Engineer: The target is DIB1, a eukaryotic spliceosomal protein, and the site spans helices, strands and loops.

Target sequence: MSYFLPHLTNGWQVDQAILSEEDRVVVIRFGHDWDPTCMKMDETLYGIAEKVKNFAVDITEVPDFNKMYELYDPCTVMFFFRNKHIMIDLGTGNNNKINWALEDKQELIDIIETVYRGARKGRGLVVSPKDYSTKYKY

Starting antibody Fv: VH: QVQLKQSGPGLVAPSQSLSITCTVSGFSLGLISVSWVRQPPGKGLEWLGVILLFGSTGYNSALKSRLTISKDNSKSQVFLKMNSLQSEDTARYYCASIRIGIGAMYYWGQGTSVTVSA VL: DVLMTQSPLSLPVSLGDQASISCRSSQSLLDFLGIENLEWYLQKPGQSPKLLIYKVSNRASGVPNRFSGSGSGTDFTLKISRVEAEDLGVYYCFQSSHEVYTFGGGTKLEIK

Computed backbone of the complex, before any changes:
Amino acid sequence: MSYFLPHLTNGWQVDQAILSEEDRVVVIRFGHDWDPTCMKMDETLYGIAEKVKNFAVDITEVPDFNKMYELYDPCTVMFFFRNKHIMIDLGTGNNNKINWALEDKQELIDIIETVYRGARKGRGLVVSPKDYSTKYKY
Amino acid sequence: QVQLKQSGPGLVAPSQSLSITCTVSGFSLGLISVSWVRQPPGKGLEWLGVILLFGSTGYNSALKSRLTISKDNSKSQVFLKMNSLQSEDTARYYCASIRIGIGAMYYWGQGTSVTVSA
Amino acid sequence: DVLMTQSPLSLPVSLGDQASISCRSSQSLLDFLGIENLEWYLQKPGQSPKLLIYKVSNRASGVPNRFSGSGSGTDFTLKISRVEAEDLGVYYCFQSSHEVYTFGGGTKLEIK
């Protein structure tokens, strides 16, 4: 059993988890439970689990999404609402995912609320309430 | 309003292939999930397969070797291909869209009547 | 595969009667999310099937409250409290809790 987040163990389960939620943001952490970045992010995600549906996916066990979403980082967090992957402009130049650990619960809550409000209005891209360009290293 | 419209041939020779297109309209662009169901004349419903939001497929175990379900999300189209048709494949073929949240076949096409005649 | 067994196969009723249709699965329908994806469909003559009940007991939009679903695990029931003429047709149970989805054999509700 995962210590923090419920796990999705194949592509069918990933699809079903997203398909099952009509009015909540589904947050998926792609990576490995043993990865230090994933461990930090999972702790933050667990602390807000009552507000959103959070899941973990092991990218070796479930490789189905790796090419599609370029899941080559140690930790990747993505947001889904209904039938869409919701992009977020974080100021980093990568709108598809968060590939670092957010340690502040309120920052993560603010991001998810922004995703929710935009996605409910039919938007596929939202703008983060905080600029993360100073955390971004390219 | 979400609508599913089906297109494809009504008469197929034995040993030939069946292709049916299901076009989904009336919803915002995004990923689609569709099941295929058939009903032989005078008989019950038989689930054929599904294609899910991210392209994962599932198939009826008895028919799996003859079925291919694919989609083009940009055109909101889902395709059923079935090979090596025989007379027992004569049926009405339906597509049905799986509704987010409910997780069930909520929106149904009108059905395509397919006859496999010797 | 999960076998879905419906009973009865034919259910003759008088209008205004209560009707009860049973569906049993060969495996538990509780999935990895803790959800039982047991559904009921009605097919009226000459029409496409129509969703009545999803997730055991939830009525689809526009379905009258005389329809109710219940059950858990492997045993499920559809009840119609007072049958009306528009309710006649064939009822199917269906599971989507396991990757290979399966229908029950159907129950024909007809006037006796």

How do they meet?

Analyst: All structures and changes in binding here are predictions, not measurements, and numbering is sequential along each chain. Heavy Leu52 and light Phe32, Glu99 and Tyr101 surround the target's Trp12. The heavy CDR2 backbone hydrogen-bonds to target Asp15, while heavy CDR3 meets target Leu19.

Engineer: What about swapping heavy Leu31 to His and light Leu33 to Phe?

Analyst: That is predicted to destabilize the complex greatly. Leu31's backbone bonds to target Asn83, and Leu33 rests against target Phe55. The candidate cannot be placed reliably, so its contacts are unknown and neither swap can be singled out.

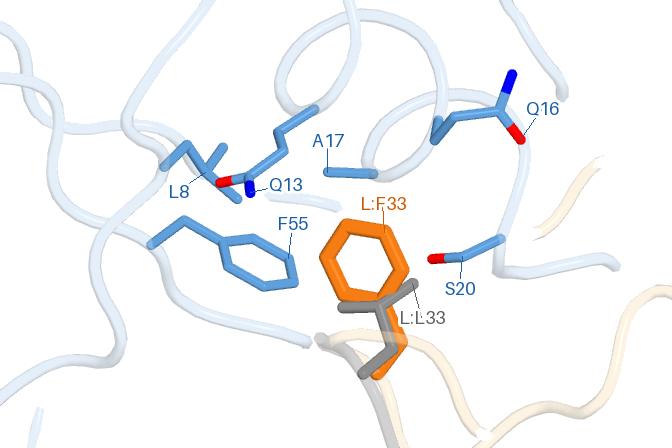
Light Leu33 to Phe, old side chain gray and new orange, with target residues including Ala17 and Phe55 in blue. Throughout, dashed lines are the polar contacts of just the one model drawn; only those that persist from model to model count as bonds in the text.

Engineer: Heavy Leu52 to Phe with heavy Ile100 to Lys?

Analyst: The pair is predicted to be very harmful. Leu52 touches target Trp12 and Asp15, and Ile100 touches target Leu19, Arg82 and Asn83. Added bulk or positive charge near the arginine could interfere, but the new arrangement is uncertain.

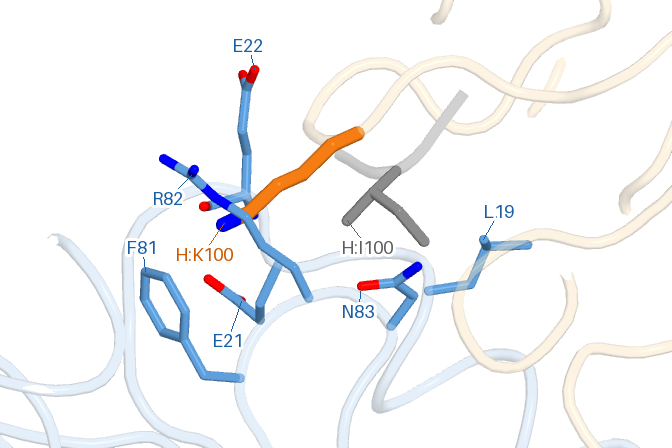
Heavy Ile100 to Lys, overlaid on the earlier pose, near target Leu19, Arg82 and Asn83.

Engineer: Heavy Phe54 to Trp and heavy Ser56 to Asp?

Analyst: These are predicted to destabilize the complex severely. Phe54 nestles among target Asp15, Ile18, Phe65, Tyr69 and Phe80, while Ser56 grazes Asp15. Without a trustworthy new structure, crowding and repulsion between aspartates remain guesses.

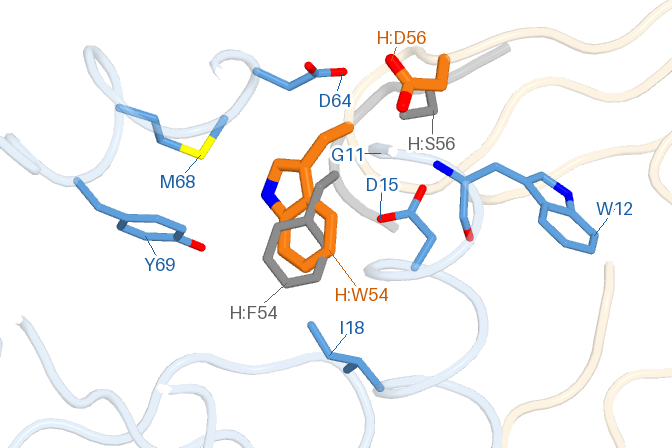
Heavy Phe54 to Trp and Ser56 to Asp, near target Asp15, Ile18 and Tyr69.

Engineer: Light Tyr101 to Gln?

Analyst: It is predicted to be harmful. Tyrosine lies against target Trp12 and hydrogen-bonds to target Gln16. Glutamine only brushes Trp12, probably lacking the ring's surface and reach. Heavy Ile100 also loses contact with target Leu19.

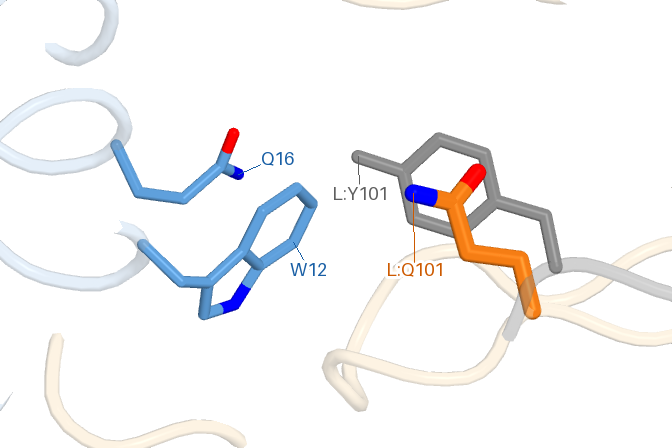
Light Tyr101 to Gln, beside target Trp12 and Gln16.

Engineer: How does light Phe32 to Tyr fare?

Analyst: That swap is predicted to be very harmful. Phenylalanine contacts target Leu8, Trp12, Gln13 and Gln16. Tyrosine adds just a hydroxyl, and there is no dependable structure to explain its effect.

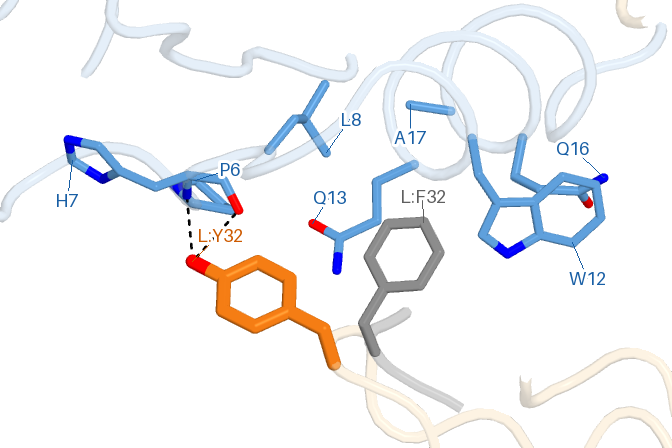
Light Phe32 to Tyr, among target Leu8, Trp12, Gln13 and Gln16.

Engineer: Light Leu33 to Thr?

Analyst: Threonine is predicted to destabilize the complex greatly. Both side chains touch target Phe55, so the contacts don't explain it, though a larger, greasier residue may suit that ring better.

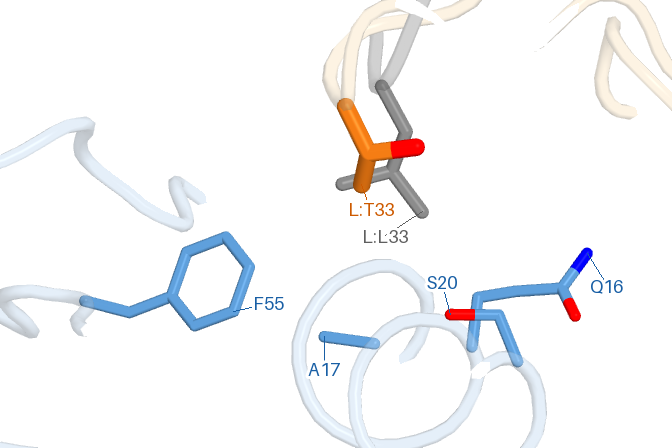
Light Leu33 to Thr, near target Ala17 and Phe55.

Engineer: Heavy Ile100 to Val together with light Phe32 to Val?

Analyst: This candidate is predicted to be harmful. Heavy Val100 retains only target Arg82, and light Val32 only target Gln13. Heavy Val50 picks up target Trp12 and light Leu33 picks up target Leu8, apparently without making up for the smaller side chains.

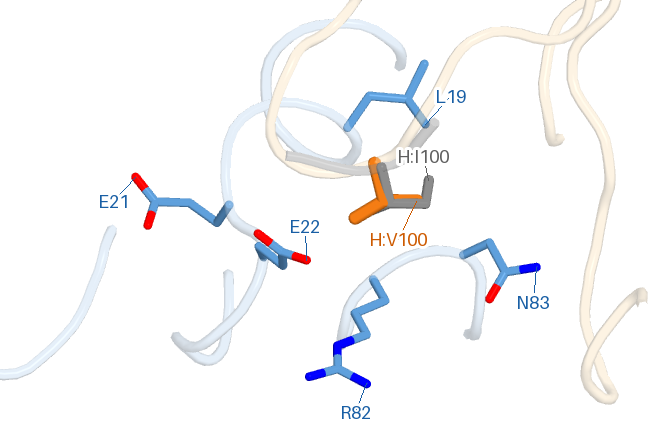
Heavy Ile100 to Val, near target Leu19, Arg82 and Asn83.

Engineer: Light Glu99 to Leu?

Analyst: Leucine is predicted to stabilize the complex, giving the best design so far. Both residues touch target Trp12, but a hydrocarbon plausibly suits the indole better than a carboxylate. Elsewhere, heavy Leu53 gains packing against target Asp15 and Asn83, while backbone bonds from heavy Phe54 and Gly101 disappear, as does heavy Ile100's contact with target Leu19.

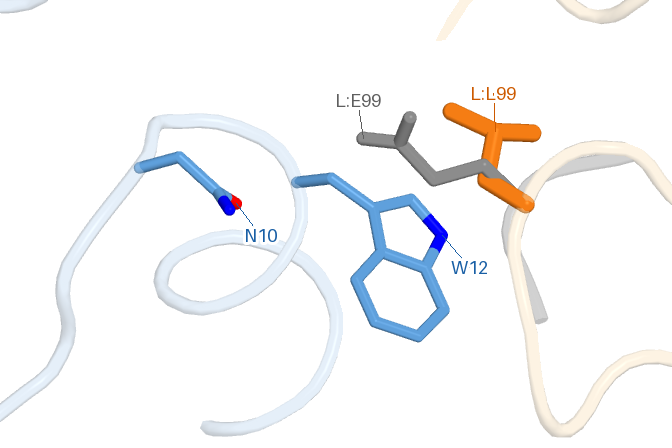
Light Glu99 to Leu, beside target Asn10 and Trp12.

Engineer: Heavy Leu52 to Gly and heavy Ile98 to Val?

Analyst: Together they are predicted to destabilize the complex. Leu52's packing against target Trp12 and Asp15 fades to a graze, as does Ile98's against target Leu19. Light Phe32 also loses Trp12. Other residues gain contacts, but seemingly cannot replace the lost hydrophobic surface.

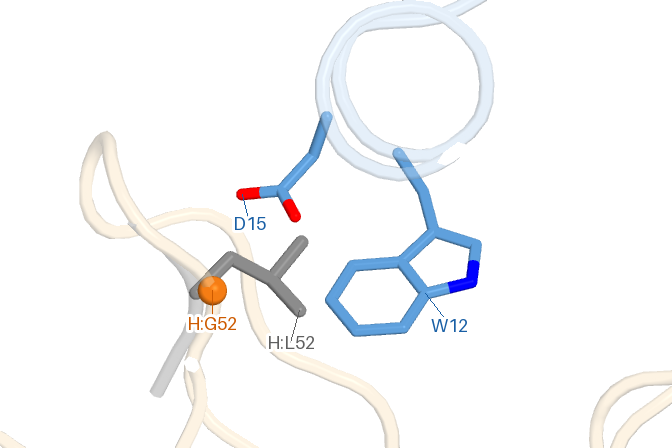
Heavy Leu52 to Gly, beside target Trp12 and Asp15.

Engineer: What about heavy Gly103 to Leu?

Analyst: It is predicted to be helpful and is carried forward. Glycine has no consistent partner, whereas leucine reaches target Leu19 and Ser20, probably filling unused space. Heavy Ile100 regains Leu19 and heavy Ser33 bonds to target Asp15, although heavy Leu31 loses its bond to target Asn83.

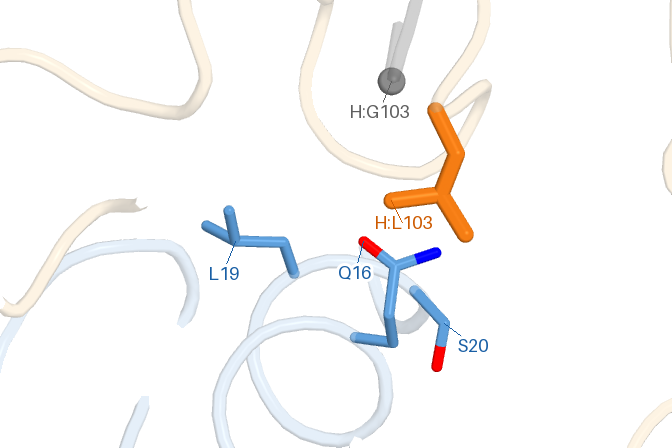
Heavy Gly103 to Leu, near target Gln16, Leu19 and Ser20.

Engineer: And light Leu99 to Glu?

Analyst: The reversal is predicted to be harmful, so leucine stays. Contact with target Trp12 persists, again suggesting that the preference is for nonpolar chemistry.

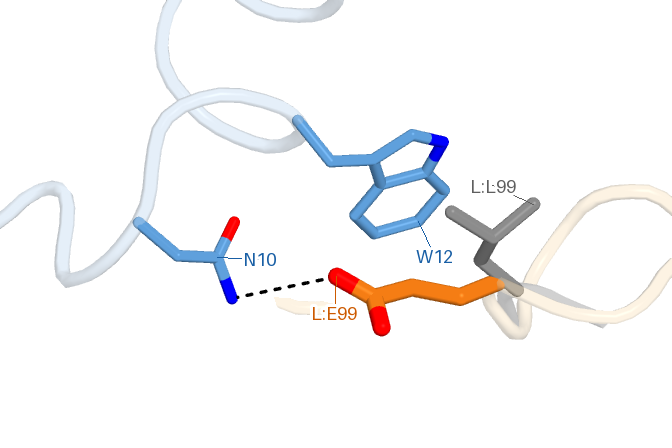
Light Leu99 to Glu, beside target Asn10 and Trp12.

Engineer: Heavy Phe27 to Thr with light Phe32 to Ser?

Analyst: They are predicted to destabilize the complex severely. Phe27 only skims target Asn83, while Phe32 covers the patch around target Trp12. Losing either ring could matter, and the candidate's placement is too uncertain to say more.

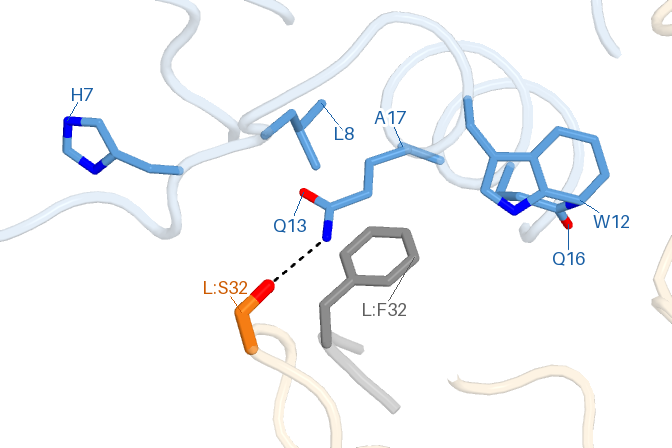
Light Phe32 to Ser, among target Leu8, Trp12, Gln13 and Gln16.

Engineer: Heavy Leu103 to Trp?

Analyst: Tryptophan is predicted to be very harmful. It keeps target Leu19 and trades Ser20 for Gln16, but heavy Ser33 and Leu53 lose their bonds to target Asp15, and heavy Ile100 loses Leu19. The large ring may displace its neighbors.

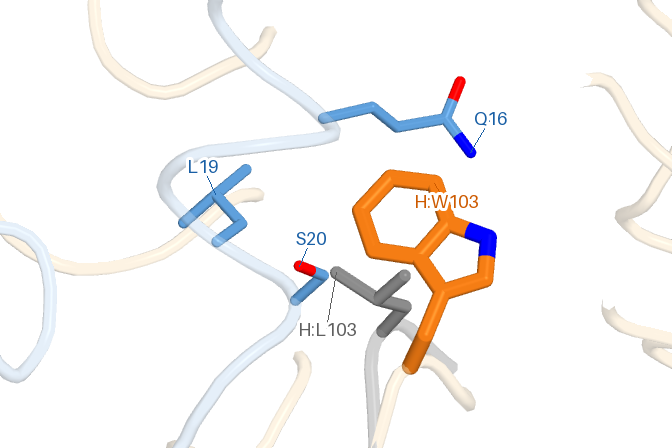
Heavy Leu103 to Trp, near target Gln16, Leu19 and Ser20.

Engineer: Heavy Ser56 to Phe and heavy Gly101 to Gln?

Analyst: This combination is predicted to destabilize the complex greatly. Position 56 hardly reaches target Asp64 either way. In the best design so far, Gly101 bonds backbone to backbone with target Leu19; glutamine instead touches target Glu22, and heavy Ile100 loses target Leu19 and Asn83. Glycine may permit a useful loop shape, though neither swap is isolated.

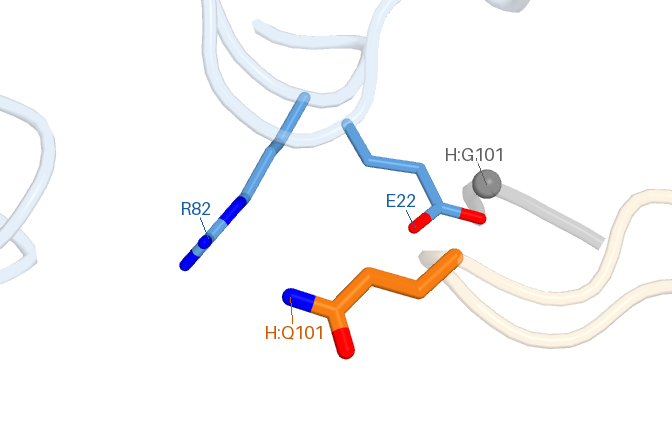
Heavy Gly101 to Gln, with the old binder overlaid on the new pose, near target Glu22 and Arg82.

Engineer: Heavy Leu29 to Tyr and heavy Leu53 to Gly?

Analyst: The pair is predicted to stabilize the complex, and both are kept. Position 29 exchanges a backbone bond to target Asn83 for packing against target Arg82, a reasonable partner for an aromatic ring. Gly53 keeps the backbone bond to target Asp15 but gives up target Leu19 and Asn83. Heavy Leu31 now bonds to Asn83, heavy Ser33 shifts from Asp15 to Leu19, and heavy Phe54 loses target Phe65. Either swap, or both, could be responsible.

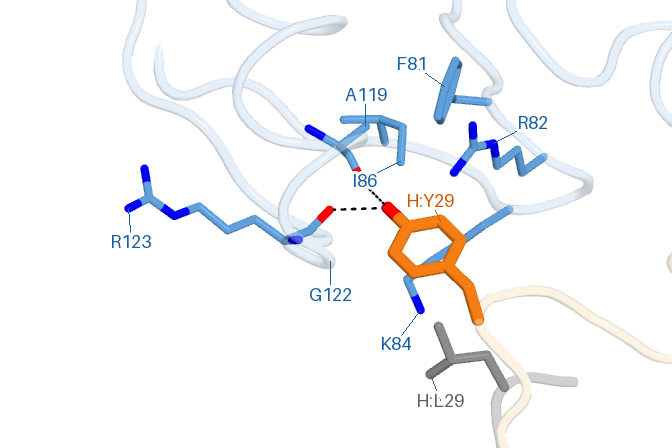
Heavy Leu29 to Tyr, with the old binder overlaid on the new pose, near target Phe81, Arg82 and Lys84.

Engineer: What does light Phe32 to Tyr do in this background?

Analyst: Here it is predicted to be harmless, with no clear gain, so phenylalanine stays. Tyrosine preserves the packing and adds hydrogen bonds to the backbone of target Gln13 and Ala17, perhaps only repaying the cost of burying its hydroxyl. The contrast with the earlier candidate suggests that tolerance depends on the surrounding interface.

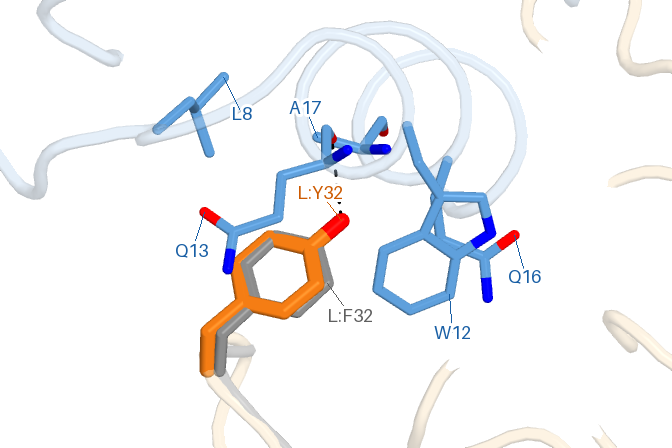
Light Phe32 to Tyr, near target Trp12, Gln13 and Ala17.

Engineer: Heavy Gly30 to Ala with light Phe32 to Asp?

Analyst: That candidate is predicted to be harmful. Alanine turns a glancing contact with target Lys84 into packing, but aspartate holds none of the ring's contacts, and heavy Leu31 loses its bond to target Asn83's backbone. These losses seem to outweigh gains such as heavy Tyr29 bonding to target Glu22.

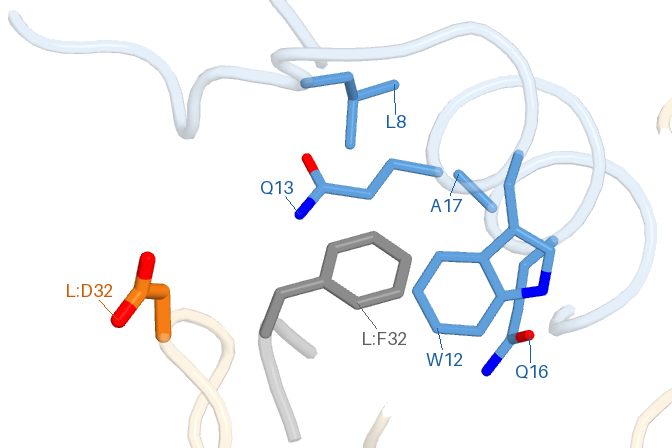
Light Phe32 to Asp, among target Leu8, Trp12, Gln13 and Gln16.

Engineer: Which design is best overall?

Analyst: The one combining light Glu99 to Leu with heavy Gly103 to Leu, Leu29 to Tyr and Leu53 to Gly. Together these are predicted to stabilize the complex greatly relative to the start, with a confidently modelled interface.

Final sequence: VH: QVQLKQSGPGLVAPSQSLSITCTVSGFSYGLISVSWVRQPPGKGLEWLGVILGFGSTGYNSALKSRLTISKDNSKSQVFLKMNSLQSEDTARYYCASIRIGILAMYYWGQGTSVTVSA VL: DVLMTQSPLSLPVSLGDQASISCRSSQSLLDFLGIENLEWYLQKPGQSPKLLIYKVSNRASGVPNRFSGSGSGTDFTLKISRVEAEDLGVYYCFQSSHLVYTFGGGTKLEIK

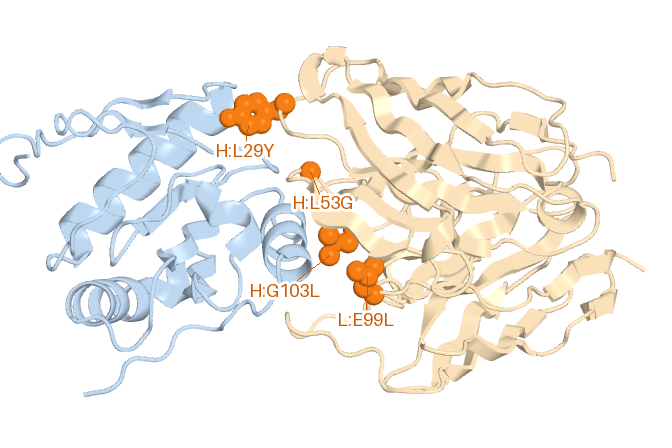
The whole final complex, target pale blue and binder pale orange, with side chains that differ from the start as orange spheres.

Engineer: So what does this target want from a binder?

Analyst: The predictions favor hydrophobic cover around target Trp12: rings at light 32 and 101, and leucines at light 99 and heavy 52. Around target Leu19 they favor aliphatic side chains, namely heavy Ile98, Ile100 and Leu103, with heavy Gly101 supplying a backbone bond. Target Asp15 takes hydrogen bonds from the heavy 53 to 56 backbone, while heavy Phe54 meets target Ile18 and Phe80. Heavy Tyr29 and Leu31 engage target Arg82 and Asn83, and light Leu33 covers target Phe55.

They disfavor glutamate at light 99, threonine at light 33, glutamine at light 101 and tryptophan at heavy 103. Paired swaps also caution, less directly, against small or charged residues at light 32 and heavy 100, and against extra bulk in heavy CDR2.